# Reading a nanobody interface with an IS200/IS605 transposase

A tyrosine stands out on one strand of this binding site, offering a partner both an aromatic ring and a hydroxyl group. It belongs to our target, a bacterial IS200/IS605 family transposase, and shares the site with histidines, aliphatic side chains and a loop near the end of the chain.

Target sequence: MKPRKGSHSVFSVRLHFVFLTHYRRKVITAQMMERLREMIWQVCRKLECELIEFSGESDHVHILLDFHPQNSISAVAGCLKSSIARTMKKDLPEPVNKFYKSEVSFWSNSCYVASSGALLDFV

The binder is a nanobody (VHH) of 117 residues.

Starting sequence: QWQLVESGGGLVQAGGSLRLSCTASGFAVGDANNGWYRQTAGNEREWVAFILDSGTTIYADSVKGRFTISRDNAKNTVYLQMNSLKPEDTAVYYCAATGKGSNQESWGQGTPVTVSS

Predicted starting complex, target first:
């Protein structure tokens, strides 16, 4: 881990976030994945986190980022989950509405987080 | 105490296959999130694959399509099947496990894998 340039040394932590779709439904398409990659990159910039890797399958996404320790892990996870869900419902409503009513959450309550030297924990 | 012991590493030619095993004691692998990491000299440990308690598997882009993580609850063992090995897969491979809703984690001591061209 290397410090960032500035008036104070800051240590970054590499984190994995895994979100599962509600009921493990196979909602996420290749079109959605492409749109999500762009949006997640933008969210990471706003949170001063560096997006390292984004991948997924039809029922989950995996986000690997350099996490800035001044952020809360749960706050970053919440921001990512809500931003993805809003983007999917707003920008690609037809695939989302195929599987979920407007009141059903897109994501399972489960959220998995791991640091670069550890396996996934719950958030 | 949670303990993990890796085995199955060794020397293999490029294009070959190896199956790594990670046997757990002190907990049931089915109740944990499990994963494989690897490390080359002078570098930080790199994530390879996860298998979640739900059975969901996740792979690093560099190994997707070539590696398969699985587990056998009866043998309390997590596996990493590595196919189509490349010299860049040369590393010490570590298994790890963490419990749901806790910060408890355990790491194995590592098993070296060398892929020759």
């Amino acid at each position: 881990m290397k410090p960032r340039k500035g008036s104070h040394s800051v240590f970054s932590v590499r984190l994995h976030f895994v979100f599962l779709t509600h009921y493990r439904r196979k909602v996420i398409t290749a079109q959605m994945m492409e749109r999500l990659r762009e949006m997640i990159w933008q969210v990471c910039r706003k949170l001063e986190c560096e997006l390292i890797e984004f991948s997924g399958e039809s029922d989950h996404v995996h986000i690997l980022l350099d996490f800035h320790p001044q952020n809360s892990i749960s706050a970053v996870a919440g921001c990512l989950k809500s931003s993805i869900a809003r983007t999917m419902k707003k920008d690609l409503p037809e695939p989302v509405n195929k599987f979920y009513k407007s009141e059903v959450s897109f994501w399972s309550n489960s959220c998995y987080v791991a640091s670069s030297g550890a396996l996934l924990d719950f958030v | 105490q949670w303990q993990l012991v890796e085995s199955g590493g060794g020397l293999v030619q490029a294009g070959g296959s190896l199956r790594l095993s990670c046997t757990a004691s002190g907990f049931a692998v089915g109740d944990a999130n499990n994963g494989w990491y690897r490390q080359t000299a002078g570098n930080e440990r790199e994530w390879v694959a996860f298998i979640l308690d739900s059975g969901t598997t996740i792979y690093a882009d560099s190994v997707k399509g070539r590696f398969t993580i699985s587990r056998d609850n009866a043998k309390n063992t997590v596996y990493l099947q590595m196919n189509s090995l490349k010299p860049e897969d040369t590393a010490v491979y570590y298994c790890a496990a963490t419990g749901k809703g806790s910060n408890q984690e355990s790491w194995g001591q590592g098993t070296p894998v060398t892929v020759s061209s």

All structures and binding effects described here are computed predictions, and none is a laboratory measurement. Numbering runs sequentially along each chain and follows no antibody scheme.

At the start, binder N33 in CDR1 and L52 and D53 in CDR2 gather around that tyrosine, target Y112. Binder W47, F50 and I58 cover the strand surface formed by target H16, V18 and H62, while binder T56 reaches target R24 and H60. CDR3 and nearby framework residues meet the target's stretch from S116 to L120. Each step mutates the current lead, the best design so far, and is judged against it.

## Step 1: D53I

Is the D53I variant predicted to bind less or more avidly than the starting design?

Result: Less avidly. Binder D53 forms a hydrogen bond with target Y112, which an isoleucine side chain cannot do. The variant has no reliable modelled pose, so blaming that bond is an inference. D53 stays.

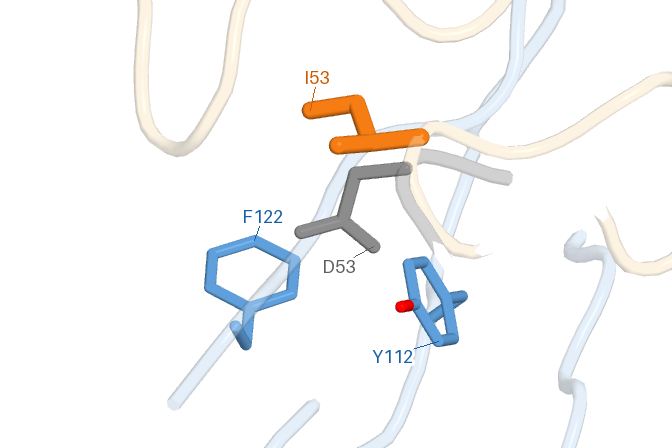
D53I with target Y112 and F122, showing the old side chain in gray, the new one in orange and target residues in blue. Here and below, any dashes link polar atoms that lie close in one sampled model; some don't hold up in repeat predictions, and the text doesn't count them.

## Step 2: S54V

What is the computed verdict on S54V?

Result: Strongly beneficial. Serine and valine at this CDR2 position both only graze target L20, R24 and Y112, but neighboring binder T56 gains packing against target L20. Valine may help seat the loop, although the contacts hardly explain so large a gain. The S54V variant becomes the current lead.

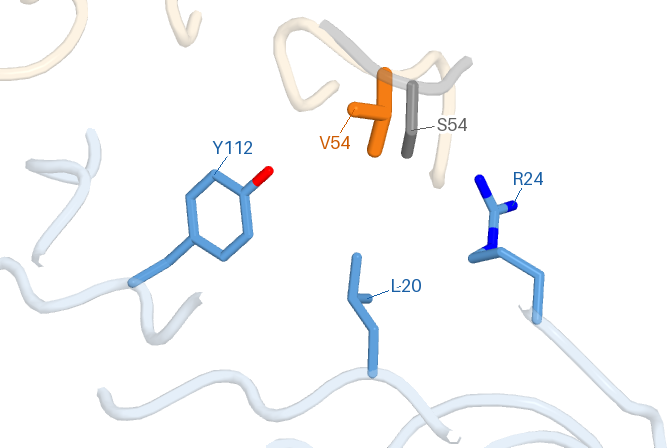
S54V with target L20, R24 and Y112.

## Step 3: F50H/T56A

After F50H/T56A, how well is the nanobody expected to bind?

Result: Probably far less well than before. Binder F50 rests on target H16, whereas histidine meets target L119. Alanine at 56 gives up threonine's hydrogen bond to target R24 and most of its contact with L20 and H60. A new backbone hydrogen bond from binder T57 to target H60 apparently cannot compensate. Either mutation could be responsible, and neither is kept.

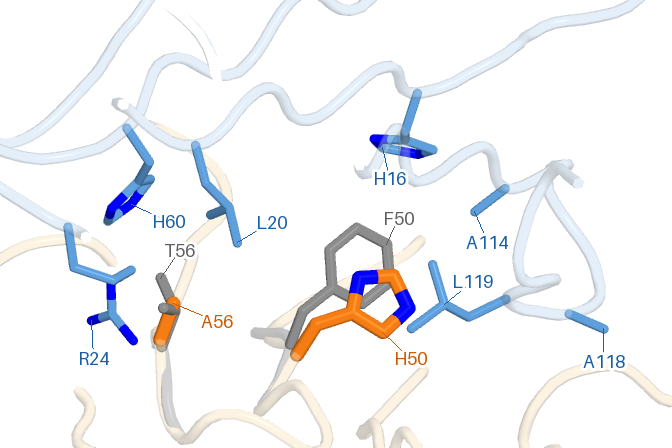
F50H/T56A with target H16, L20, R24, H60 and L119 among the residues drawn.

## Step 4: I58F

With I58F, would the modelled binder hold the target more firmly?

Result: No, much less firmly. Binder I58, in CDR2, lies against target V18 and H62. No dependable pose emerges with phenylalanine, whose rigid ring may be too bulky for that space. The current lead keeps I58.

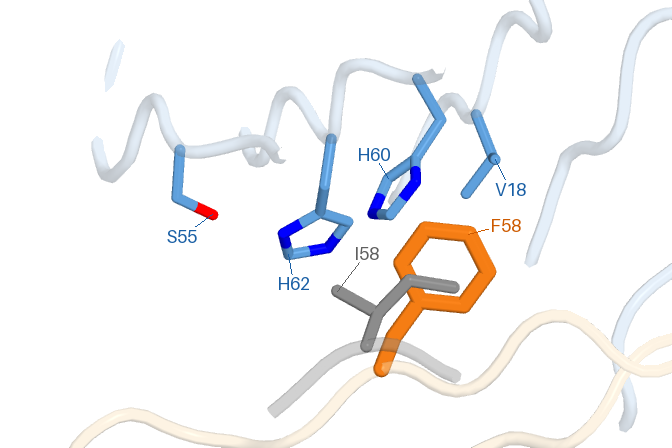
I58F with target V18, S55, H60 and H62.

## Step 5: T56D

Is the T56D variant predicted to be the better binder?

Result: No, predicted far worse. Aspartate might seem a natural partner for target R24, but threonine already hydrogen bonds to it while also contacting target L20 and H60. The variant cannot be placed with confidence; plausibly a charge suits this partly nonpolar spot poorly. The mutation is dropped.

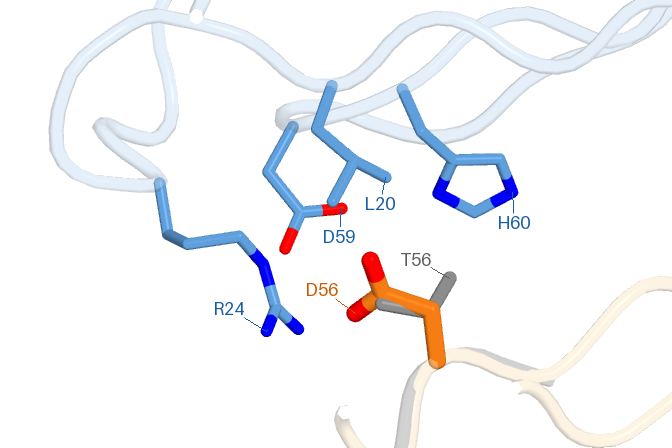
T56D laid onto the current lead's pose, with target L20, R24, D59 and H60.

## Step 6: F50G/L52Y

Would you expect F50G/L52Y to bind less or more avidly than the current lead?

Result: Far less avidly, by prediction. Binder F50 covers target H16, and binder L52 lies against target V18 and Y112. Glycine removes a ring at one position while tyrosine adds one at the other, perhaps leaving a hollow beside a crowded spot. There is no trustworthy pose to check this against, and both mutations are discarded.

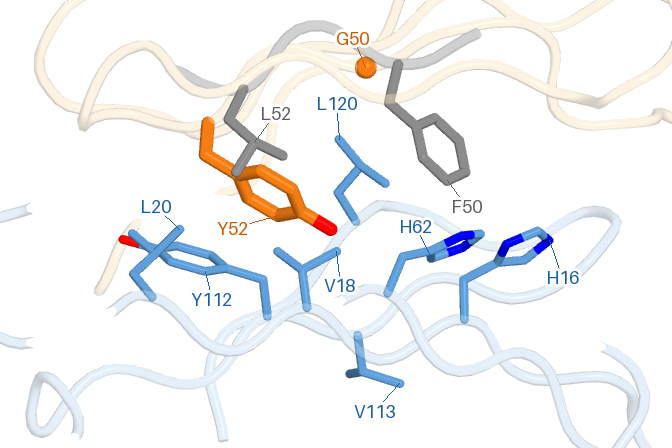
F50G/L52Y with target residues including H16, V18, H62 and Y112.

## Step 7: T56Q

What verdict does the prediction give T56Q?

Result: Detrimental. Glutamine preserves the hydrogen bond to target R24 and the contact with H60, but it no longer lies against target L20, and the binder shifts. The hydrogen bond alone seems insufficient, and threonine's compact, branched shape may matter. The current lead is unchanged.

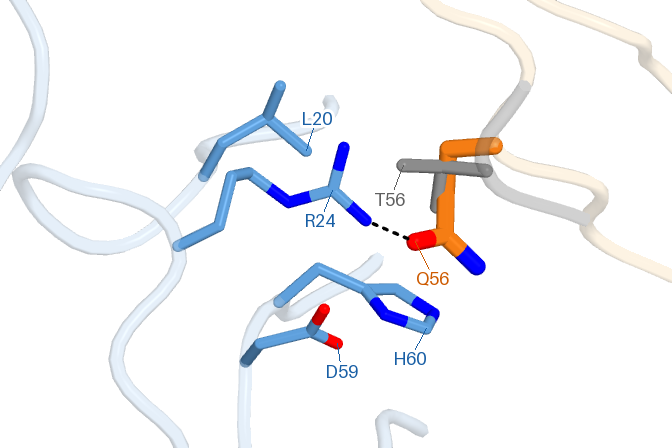
T56Q with target L20, R24, D59 and H60.

## Step 8: N34M/E105V

How well should the modelled binder bind after N34M/E105V?

Result: Probably about as well as before. Binder position 34, in CDR1, makes no lasting target contact with either side chain. In CDR3, E105 only brushes target A118, while valine settles against target G117. That small exchange brings no evident advantage, so the pair is not carried forward.

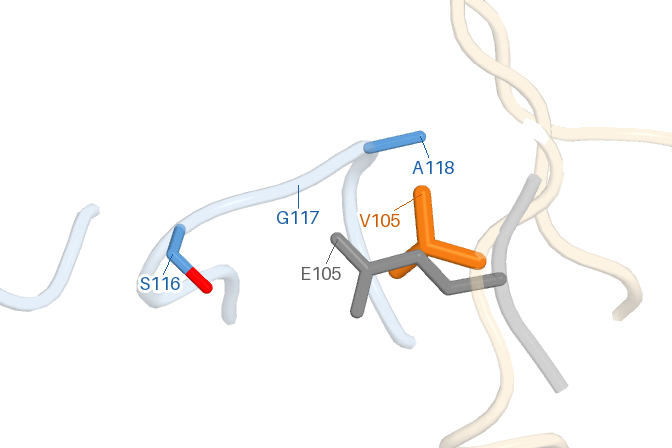
E105V with target S116, G117 and A118.

## Step 9: F50H/T98Y

Would F50H/T98Y give a firmer predicted hold on the target?

Result: No, a much weaker one. In the current lead, F50 contacts target H16, and T98 in CDR3 contacts target L120. The variant finds no convincing pose. Histidine is more polar than phenylalanine, and tyrosine is much larger than threonine, so either could disturb the fit. Neither is kept.

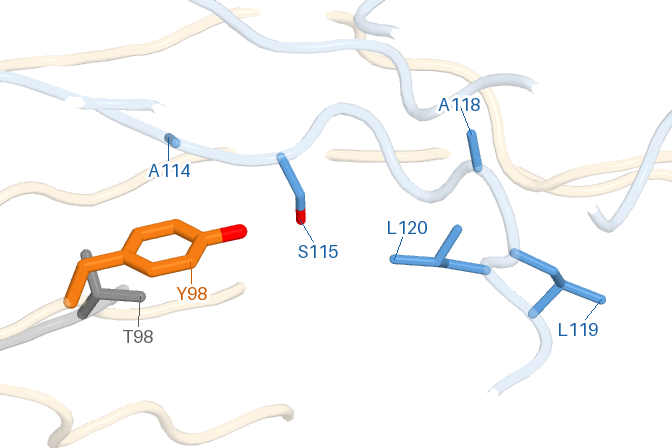
T98Y with target A114, S115, A118, L119 and L120.

## Step 10: G101K

Does G101K make the better binder in the prediction?

Result: No, predicted comparable. Neither glycine nor lysine at this CDR3 position engages the target consistently. Target D121 offers an opposite charge in the vicinity, but no stable pairing forms. G101 stays.

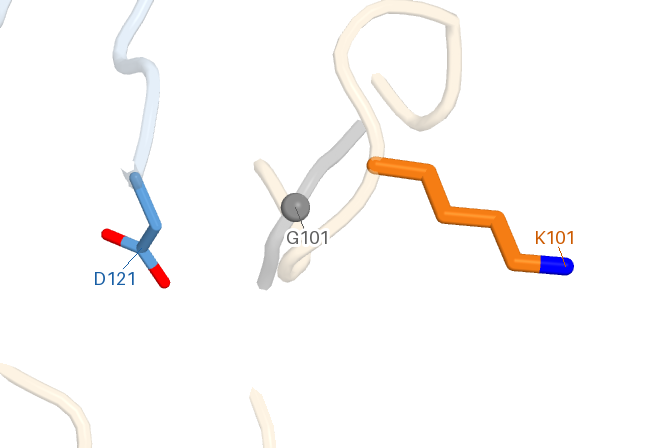
G101K with target D121.

## Step 11: T56I/T98S

Is T56I/T98S computed to bind less or more avidly than the current lead?

Result: More avidly. Isoleucine at 56 loses the hydrogen bond to target R24 and the contact with L20, lying instead against R24 while still meeting target H60. Serine at 98 keeps the contact with target L120, adds one with A118, and hydrogen bonds to the backbone of target A118 and L119.

The smaller serine may bring its hydroxyl closer to the loop, while isoleucine preserves threonine's branching. Their contributions cannot be separated. Both join S54V in the current lead.

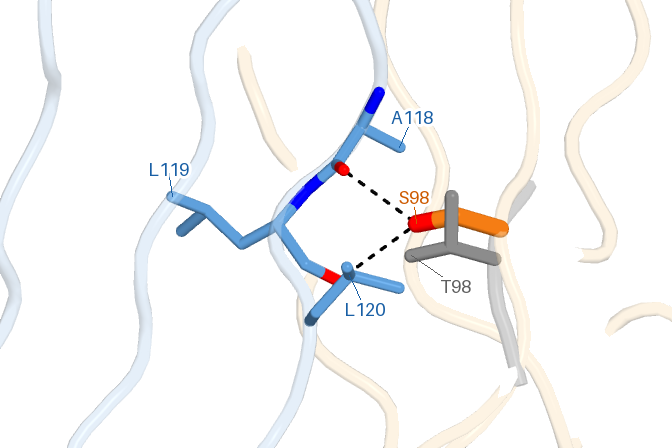
T98S with target A118, L119 and L120.

## Step 12: S102N

What is the predicted verdict on S102N?

Result: Neutral. Binder S102, in CDR3, only skims target L120, and asparagine has no persistent contact. There seems to be little at stake here, and S102 stays.

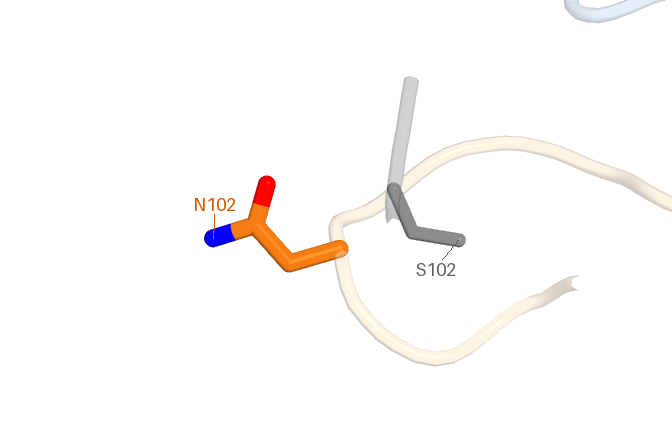
S102N, with no target residue close enough to be drawn.

## Step 13: I56P

After I56P, how good is the predicted binding?

Result: Probably poorer than before. Proline still meets target R24 and H60, but the binder moves. Binder F50 gains contact with target L120, and V54 gains a backbone hydrogen bond to target R24. Meanwhile binder N33 lets go of target L119, and binder Y37 loses its hydrogen bond to the backbone of target G117. Proline's constrained backbone may reposition CDR2, with effects across the interface. I56 stays.

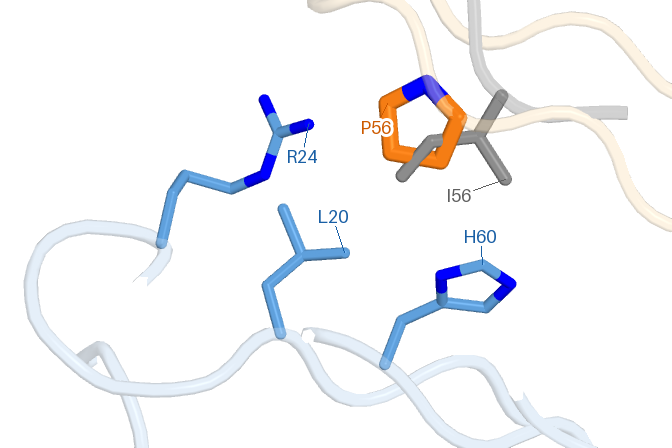
I56P with target L20, R24 and H60.

## Step 14: I58V/E105V

Given I58V/E105V, would the binder be expected to grip more firmly?

Result: No, less firmly. Valine at 58 keeps target H62 but no longer reaches V18, which binder L52 now touches. Valine at 105 trades a hydrogen bond to the backbone of target G117 for contact with A118. Binder N33, Y37 and S98 also lose hydrogen bonds to that loop's backbone. This step alone cannot divide the blame, and both mutations are dropped.

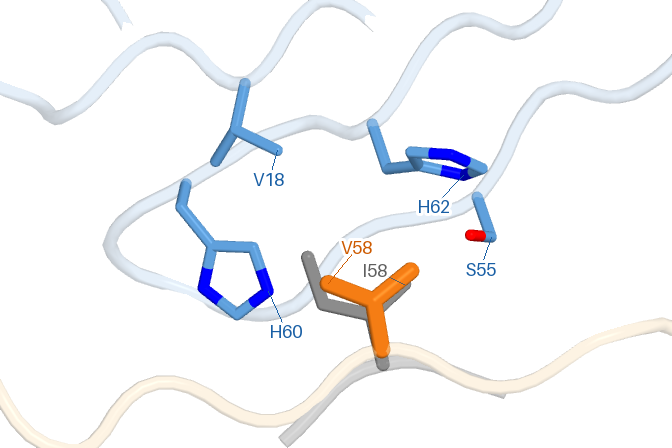
I58V with target V18, S55, H60 and H62.

## Step 15: K100R/E105V

Is K100R/E105V predicted to outperform the current lead?

Result: No, predicted comparable. Binder K100, in CDR3, rests against target D121, which arginine scarcely reaches. Valine at 105 again exchanges the bond to target G117 for contact with A118, and binder N33 and Y37 again lose their hydrogen bonds to the loop. These losses are tolerated here, which suggests, without isolating it, that I58V is the costlier mutation in step 14. The current lead stands.

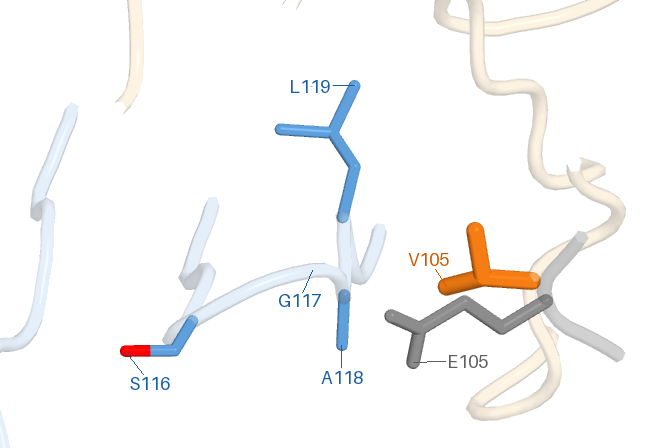
E105V with target S116, G117, A118 and L119.

## Step 16: I58Q

Does the modelled I58Q variant bind less or more avidly than the current lead?

Result: Far less avidly. Glutamine retains target H62 but loses V18. Binder F50 and L52 pick up contact with target V18, yet binder N33 and S98 lose hydrogen bonds to the backbone of target L119 and A118, respectively. A polar amide is probably a poor substitute for hydrocarbon beside the target's valine. I58 stays.

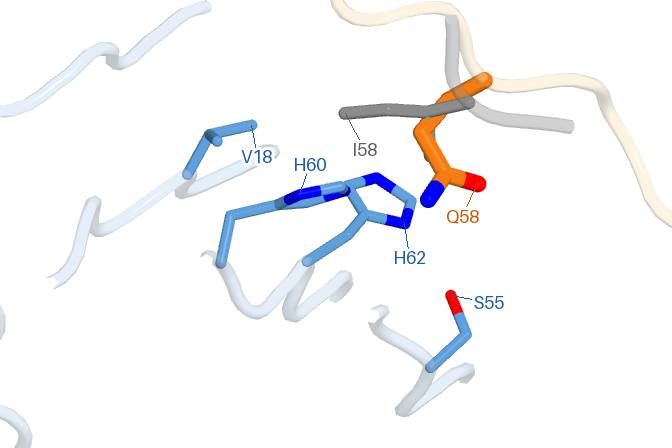
I58Q with target V18, S55, H60 and H62.

## Step 17: I58L

And the computed verdict on I58L?

Result: Detrimental. Leucine has the same atoms as isoleucine but branches farther from the backbone. It touches target H62 and misses V18, the pose shifts, and binder N33 and Y37 lose their hydrogen bonds to the target loop. Shape therefore appears to matter here as well as hydrophobicity. The mutation is not kept.

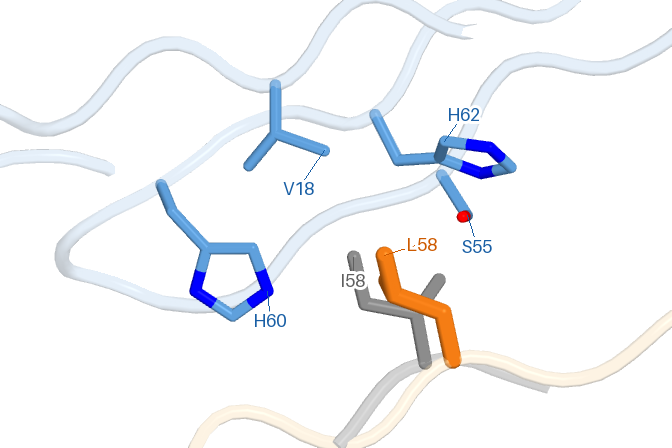
I58L with target V18, S55, H60 and H62.

## Step 18: N33M/S102D

How well is the nanobody predicted to bind after N33M/S102D?

Result: Probably less well than before. Binder N33 nestles against target Y112 and L119 and hydrogen bonds to the L119 backbone. Methionine makes only glancing contact with target Y112, A114 and L119, while aspartate at 102 loses serine's faint touch on target L120. The binder shifts, and its Y37 leaves target G117 and bonds to the backbone of target S115. The contacts point toward N33M, but the added charge at 102 may contribute. Neither is kept.

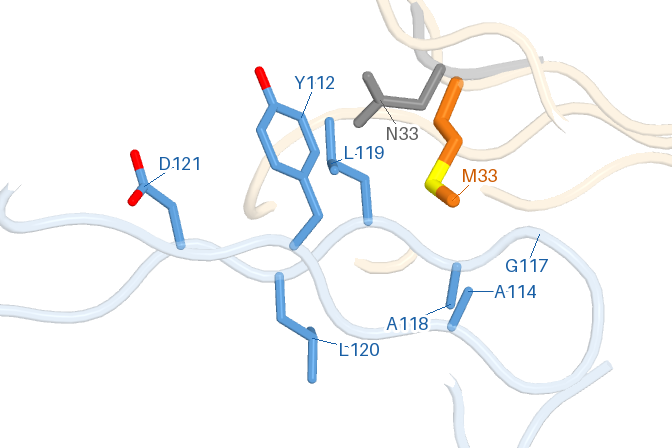
N33M with target residues including Y112, A114, G117 and L119.

## The S54V/T56I/T98S design

The best design of the series carries S54V/T56I/T98S. It is predicted to bind far better than the start, with moderate confidence in its modelled interface.

Final sequence: QWQLVESGGGLVQAGGSLRLSCTASGFAVGDANNGWYRQTAGNEREWVAFILDVGITIYADSVKGRFTISRDNAKNTVYLQMNSLKPEDTAVYYCAASGKGSNQESWGQGTPVTVSS

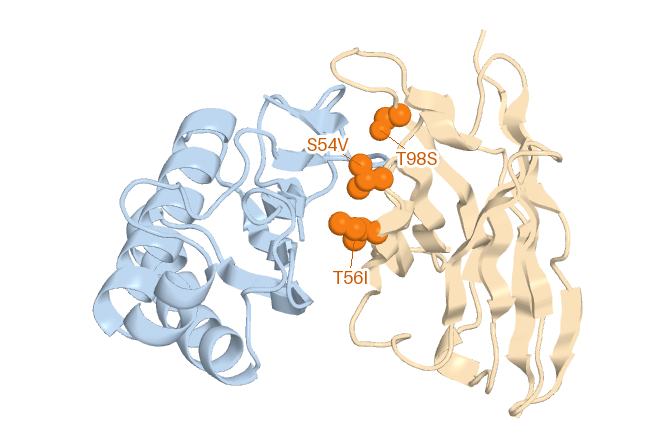
The whole final complex, with the target in pale blue, the binder in pale orange and the side chains that differ from the start as orange spheres.

## What this target wants from a binder

Over the target's strands, the predictions favor closely fitted nonpolar side chains. The clearest case is isoleucine at binder 58, spanning target V18 and H62, where leucine does worse and phenylalanine and glutamine far worse. The best design also keeps aromatic W47 and F50 over target H16, and L52 and a hydrogen-bonding D53 at target Y112. W47 is untested, however, and F50 and L52 change only in paired mutations.

Near target R24, the predictions favor valine at binder 54 and an uncharged side chain branched close to the backbone at 56, either threonine or isoleucine. Aspartate, glutamine and proline are best avoided at 56.

Along the target's G117 to L120 loop, the favored design uses small polar side chains, binder N33 and S98, to bond with the backbone. Pairs that put larger residues at those positions fare worse, whereas the substitutions tried at binder 34, 100, 101, 102 and 105 show no predicted gain. Overall, the predictions favor a snug CDR2 on the strands and compact hydrogen-bonding groups against the loop.